# Fitting an antibody to a DUF3717 protein surface

This site asks a binder to cover exposed hydrophobic side chains on a helix while accommodating the charged groups around them, including a loop where acidic and basic residues sit side by side. The target is a DUF3717 domain-containing protein from Burkholderiales, and the binder is an antibody Fv. All structures and changes in binding described here are predictions rather than measurements.

Target sequence: MDITLSELEEAINYWRSLRPSRGEERALSPEVDALATVYAMMIFKQEKTIPMEQIDHTSQQLLESWRNKGN

Starting design: VH: QVQLVQSGAEVKKPGASVKLSCKASGFTFTDSYMSWVRQAPGQGLEWMGEIDAEDGETNYAQKFQGRVTITADTSTSTAYMELSSLRSEDTAVYYCARIYTISMPRIGITLFLGIDSWGQGTLVTVSS VL: DIQMTQSPSSLSASVGDKVTITCHASQGLRVGLAWYQQKPGKAPKPLIYAASLLESGVPSRFSGGGSGADYTLTISSLQPEDFATYYCQQLVSDSSTFGQGTKVEIK

Numbering is sequential along each chain. Binder residues are marked VH or VL, and unmarked residues belong to the target.

At the start, CDR-H3 supplies most of the hydrophobic contact, reaching from I12 to F44, while CDR-L2 meets M41 and F44. Salt bridges join VH E50 to R26, VH R106 to E9 and VL R30 to D33. Each round makes replacements in the working design, the best so far, and is judged against it.

## Round 1

What does VH I102A with VL R30H/S93E do to binding?

Result: Nothing notable; predicted binding holds steady. In CDR-H3, the small alanine keeps F44 but loses I43. The CDR-L1 histidine touches D33 without a salt bridge, and the CDR-L3 glutamate retains the backbone hydrogen bond to R26. The lost contacts seem dispensable in this combination, which is not kept.

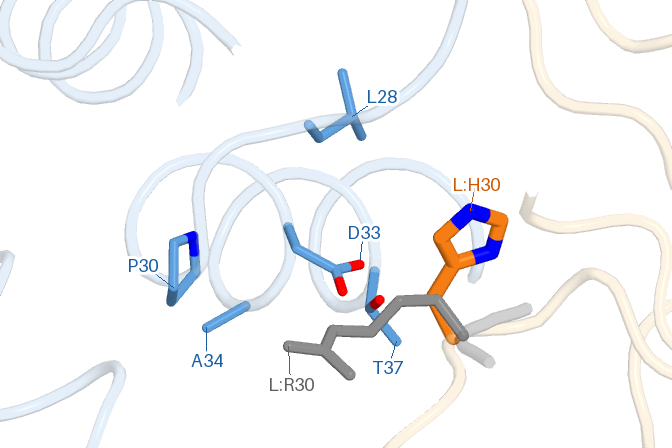
VL R30H near target L28, P30, D33, A34 and T37, with the old side chain gray, the new one orange and target residues blue. In every panel, a dashed line is a polar contact in that particular model; the text goes by what most predictions agree on, which may be fewer bonds.

## Round 2

Suppose VH Y100W were present. Would the antibody become a poorer binder?

Result: No, it is predicted to be about as good. Tyrosine and tryptophan both rest against F44 from CDR-H3, and the larger ring finds no new partner. Tyrosine stays.

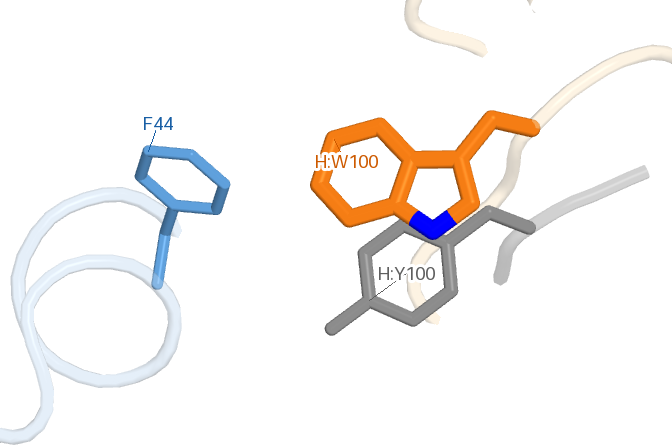
VH Y100W beside target F44.

## Round 3

After VH I107E, does the antibody attach better?

Result: No, modelled attachment is about as before. This CDR-H3 position keeps its packing with I12 and N13 and its backbone hydrogen bond to R16. Glutamate adds a hydrogen bond to N13 but lies against the similarly charged E9, effects that may cancel. Isoleucine stays.

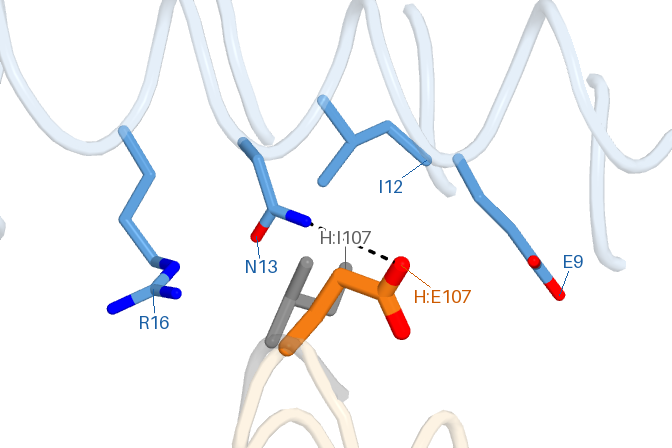
VH I107E among target E9, I12, N13 and R16.

## Round 4

Is the VL L53F variant predicted to be the better binder?

Result: No, it is predicted to be comparable. Leucine in CDR-L2 touches M41 and F44, whereas phenylalanine meets only M41. The aromatic bulk brings no apparent advantage and is not adopted.

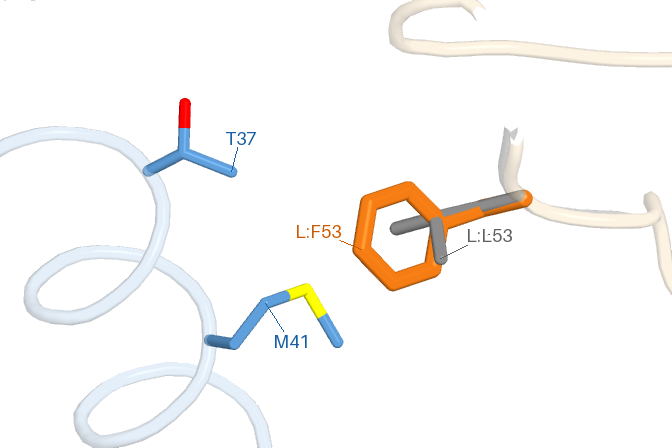
VL L53F near target T37 and M41, with the old binder laid onto the new pose.

## Round 5

Is VL D94Q affinity-enhancing, affinity-reducing or affinity-neutral?

Result: Affinity-neutral, by prediction. The CDR-L3 aspartate only grazes E24 and R26. The longer, uncharged glutamine hydrogen-bonds to E25 and lies against E25 and R26, but exposed polar contacts may do little more than replace those with water. Aspartate stays.

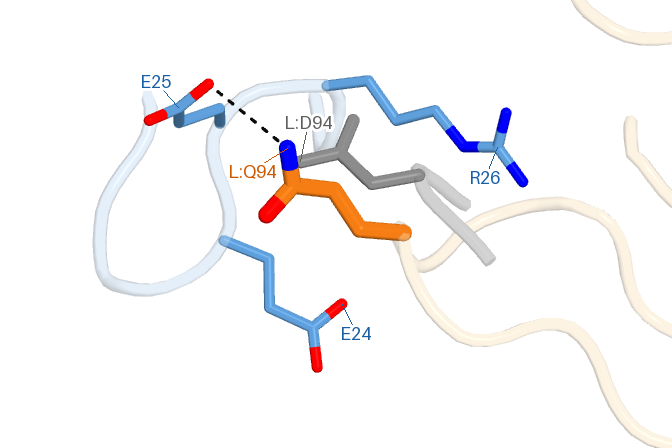
VL D94Q beside target E24, E25 and R26.

## Round 6

What does VH Y100L/I102A with VL L53F do to binding?

Result: Computed binding holds steady. VH L100 loses touch with F44, as does VL F53, which keeps M41. VH A102 trades I43 for A40 while still meeting F44. This patch appears to tolerate some rearrangement, and the working design is unchanged.

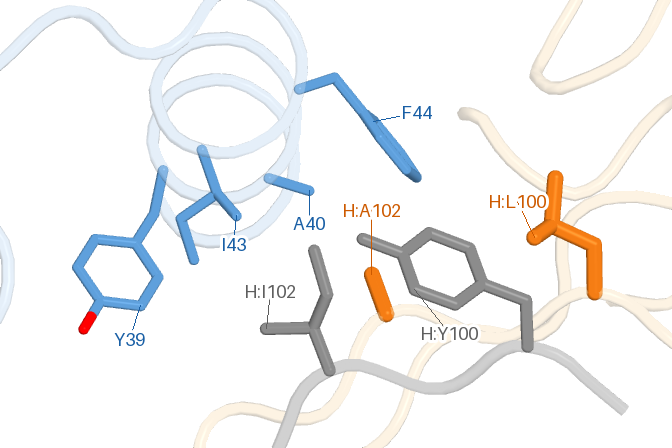
VH Y100L/I102A near target Y39, A40, I43 and F44.

## Round 7

Suppose VH Y100R/M104L and VL D94G were present. Would the antibody become a poorer binder?

Result: Yes, it is predicted to be poorer. The replacements alter CDR-H3 residues that covered F44 and Y39, plus a CDR-L3 residue skimming E24 and R26. The variant cannot be placed reliably on the target, so contacts cannot explain the loss. It is dropped.

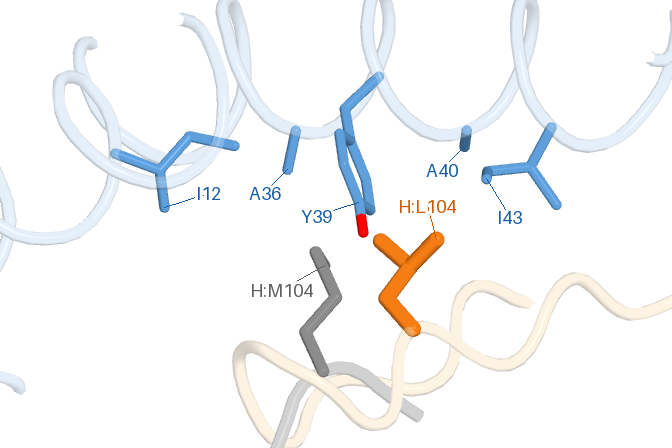
VH M104L with target I12, A36, Y39, A40 and I43.

## Round 8

Does the antibody attach better after VL R30S?

Result: Yes, it is predicted to attach better. Serine still touches D33 but gives up the salt bridge, and the binder shifts. VH M104 gains E9 and I12 and VH I102 gains Y39, while VH I109 leaves L28. The benefit may come from this reseating of CDR-H3. VL R30S enters the working design.

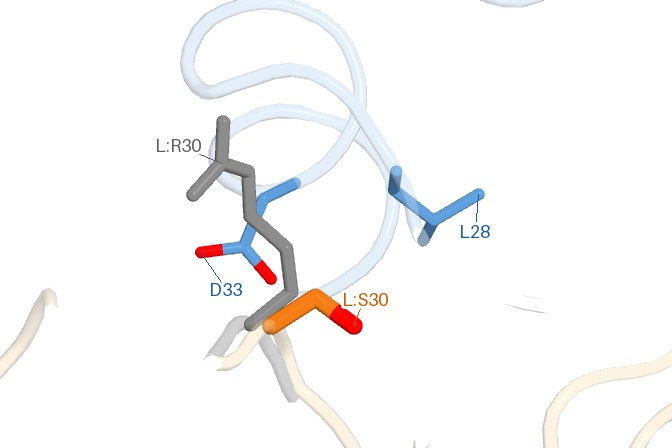
VL R30S near target L28 and D33, with the old binder laid onto the new pose.

## Round 9

Is the variant with VH R106A/L111V and VL L53M predicted to be the better binder?

Result: No, it is predicted to be far worse. Alanine removes the charge that paired with E9, valine shortens the side chain on A36, and methionine replaces the leucine on M41 and F44. No dependable bound arrangement emerges, leaving the cause unresolved. None is kept.

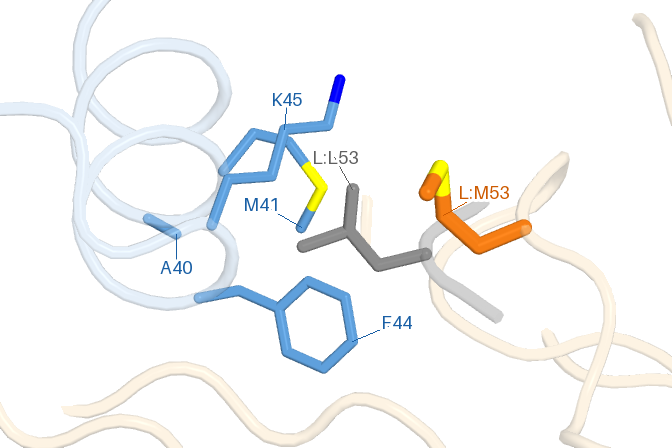
VL L53M with target A40, M41, F44 and K45.

## Round 10

How would you categorise VL S52P: affinity-enhancing, affinity-reducing or affinity-neutral?

Result: Affinity-enhancing, as modelled. Neither residue at this CDR-L2 position makes lasting contact with the target. Elsewhere, VH L113 gains A40, VL V31 gains A36, and VL S30 hydrogen-bonds to the backbone of L28. Proline restricts backbone motion, so it may help indirectly by shaping the loop. It is carried forward.

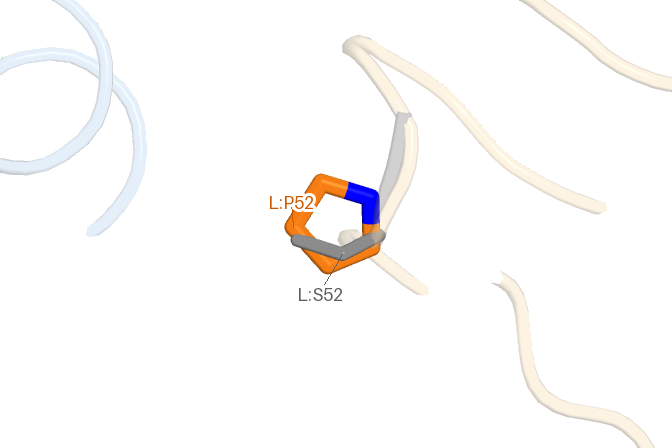
VL S52P, with no target residue close enough to be drawn.

## Round 11

What does VL L29Y/L91Q/D94S do to binding?

Result: Nothing notable is predicted. VL Y29 settles against L28 and D33, where leucine only brushed D33, and VL Q91 loses a faint contact with R26. VL S94 removes both a salt bridge to R26 and a like-charge encounter with E25. VH E50 and VH F112 also release R26. Gains and losses may balance, and the set is not kept.

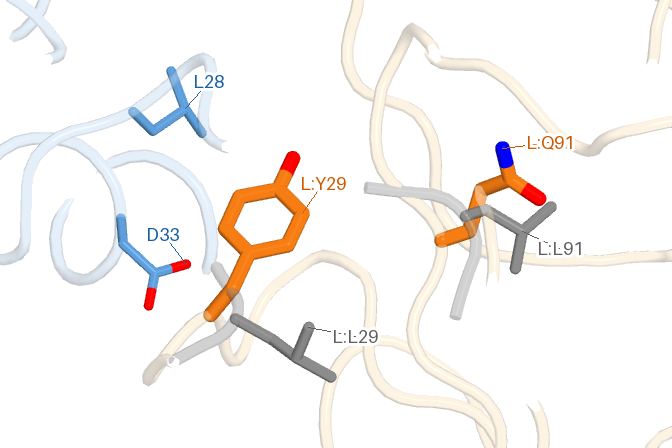
VL L29Y/L91Q with target L28 and D33.

## Round 12

Suppose VH I102F and VL S56E/L91P were present. Would binding be poorer?

Result: Yes, predicted binding is far poorer. VH F102 trades Y39 for F44, VL E56 loses a marginal touch on F44, and VL P91 makes a backbone hydrogen bond to R26. The binder shifts, taking VH M104 off E9 and I12 and VH Y100 off F44. Phenylalanine may be too bulky here, though its effect is not isolated. All are discarded.

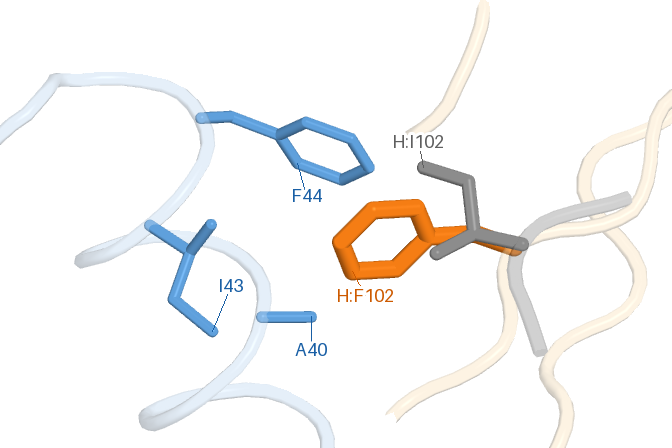
VH I102F near target A40, I43 and F44, with the old binder laid onto the new pose.

## Round 13

Can you say whether the antibody attaches better after VH M104L?

Result: It is predicted to attach far less well. Methionine spans E9, I12 and Y39, whereas leucine meets only I12 and Y39. Both are hydrophobic, so the reach and flexibility of the unbranched methionine probably matter. Methionine stays.

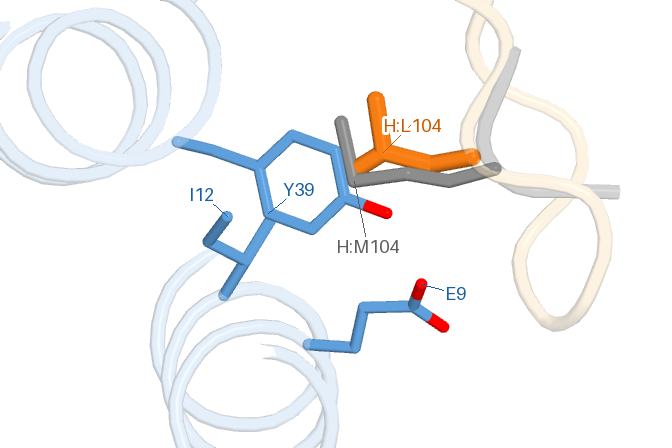
VH M104L among target E9, I12 and Y39.

## Round 14

Is the VL L29S/S30R/D94R variant predicted to be the better binder?

Result: Yes, it is predicted to be better. VL S29 turns a glancing contact with D33 into a hydrogen bond. The restored VL R30 leaves L28, rests on T37 and bonds to D33 through its own backbone. VL R94 has no stable contact, shedding aspartate's salt bridge to R26 and its closeness to the negative E25.

Elsewhere, VH R106 gains a salt bridge to E10, while VH E50 and VH F112 lose R26. Hydrogen bonding around D33 may contribute, but no single replacement can be credited. All three join the working design.

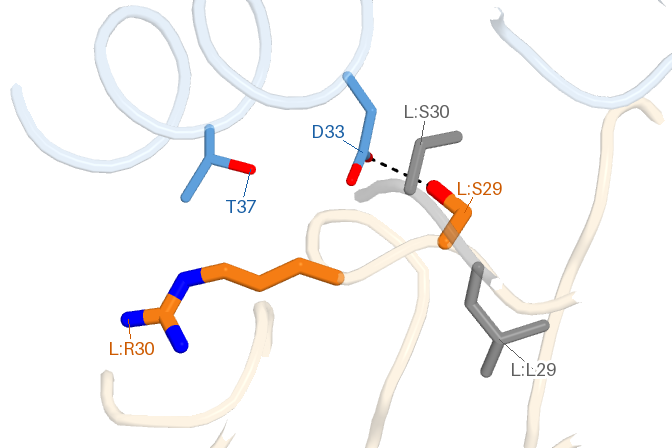
VL L29S/S30R near target D33 and T37, with the old binder laid onto the new pose.

## Round 15

Is VH Y100M/L113N with VL S95K affinity-enhancing, affinity-reducing or affinity-neutral?

Result: Strongly affinity-reducing, by prediction. VH M100 loses F44, VH N113 loses a light touch on A40, and VL K95 in CDR-L3 loses a hydrogen bond to E25. The binder moves, drawing VH I102 off Y39 and VH M104 off E9 and I12. That wider disruption may explain the size of the loss. The set is rejected.

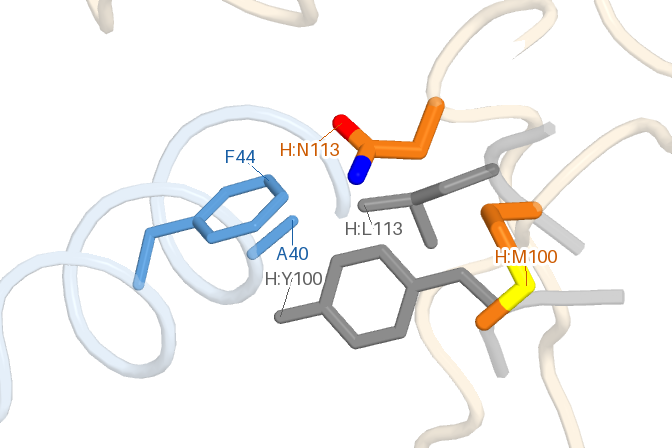
VH Y100M/L113N with target A40 and F44.

## Round 16

What does VH Y100H/I107G with VL S29E do to binding?

Result: It weakens predicted binding. Histidine still meets F44. Glycine keeps the backbone hydrogen bond to R16 but has no side chain to cover E9, I12 and N13. VL E29 loses the hydrogen bond to D33, perhaps through charge repulsion. As the binder shifts, VH R106 also loses its salt bridges to E9 and E10. The working design stands.

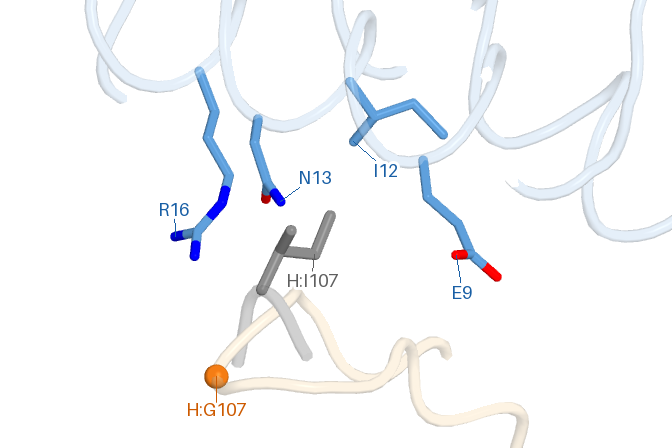
VH I107G among target E9, I12, N13 and R16.

## Round 17

Suppose VH Y100W and VL L53I/V92Y were present. Would the antibody become a poorer binder?

Result: No, it is predicted to become a better one. VH W100 and VL I53 each add A40 to the existing contacts. In CDR-L3, valine touched E25 and A27; VL Y92 lies against E24 and A27 and forms backbone-to-backbone hydrogen bonds with R26 and A27. VH E50 and VH F112 regain R26, although VH R106 loses E10.

Tryptophan alone made little difference in round 2, so the gain may depend on its companions or on the changes adopted since. All three are kept.

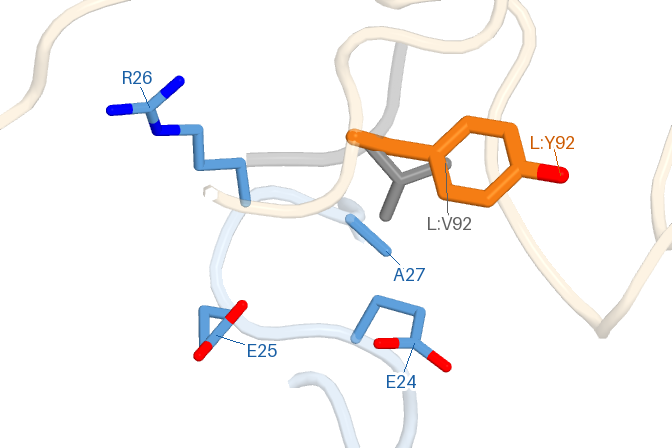
VL V92Y beside target E24, E25, R26 and A27.

## Round 18

After VH I102P/F112D with VL L54I, does the antibody attach better?

Result: No, it is expected to attach far less well. Proline only skims A40, where isoleucine covered Y39, A40 and I43. Aspartate loses phenylalanine's contact with R26 despite its complementary charge, and VL I54 in CDR-L2 loses a slight touch on F44. The binder shifts and VH M104 leaves E9 and I12. Lost CDR-H3 packing is a plausible cause, and the set is dropped.

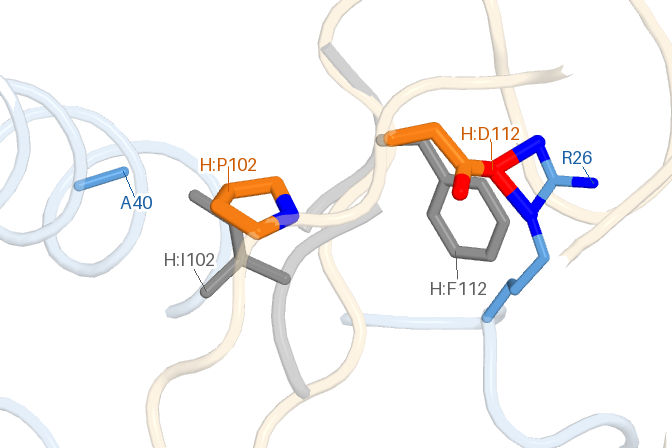
VH I102P/F112D with target R26 and A40, the old binder laid onto the new pose.

## What this target wants from a binder

The best design comes from round 17 and is predicted to bind far better than the start, with a confidently modelled interface. It carries VH Y100W and VL L29S/S52P/L53I/V92Y/D94R.

Final design: VH: QVQLVQSGAEVKKPGASVKLSCKASGFTFTDSYMSWVRQAPGQGLEWMGEIDAEDGETNYAQKFQGRVTITADTSTSTAYMELSSLRSEDTAVYYCARIWTISMPRIGITLFLGIDSWGQGTLVTVSS VL: DIQMTQSPSSLSASVGDKVTITCHASQGSRVGLAWYQQKPGKAPKPLIYAAPILESGVPSRFSGGGSGADYTLTISSLQPEDFATYYCQQLYSRSSTFGQGTKVEIK

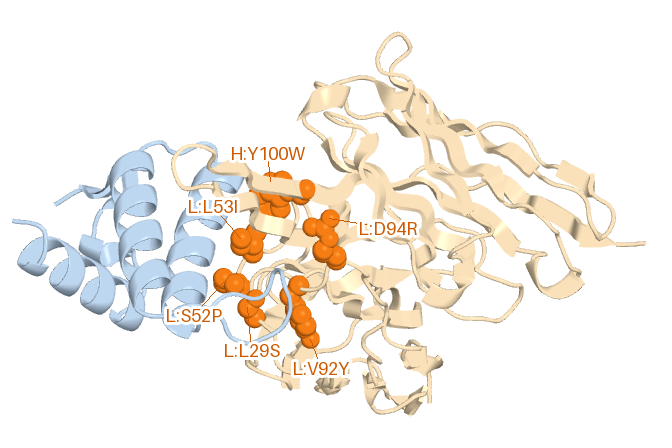
The whole final complex, with the target pale blue, the binder pale orange and side chains that differ from the start as orange spheres.

The predictions favor a hydrophobic CDR-H3 spread across the target's helices. The clearest preference is for methionine at VH 104, spanning E9, I12 and Y39. VH I102, VH W100 and VL I53 cover the more tolerant patch around A40 and F44, while VH I107 combines side-chain packing with a backbone hydrogen bond to R16.

Around this core, the predictions favor proline at VL 52, which ends up against T37 and M41. They also favor small, polar VL S29 near L28 and D33 and aromatic VL Y92 along the E24–A27 loop, though each arrives with other replacements. Backbone groups of VL R30 and VL V31 hold D33, while acidic VH E50 and aromatic VH F112 meet R26. Individual salt bridges to D33 and R26 appear negotiable.

The predictions argue against leucine at VH 104, and against combinations that put phenylalanine or proline at VH 102 or swap hydrophobic CDR-H3 contacts for glycine or polar residues. Above all, they favor keeping CDR-H3 seated across E9, I12 and Y39.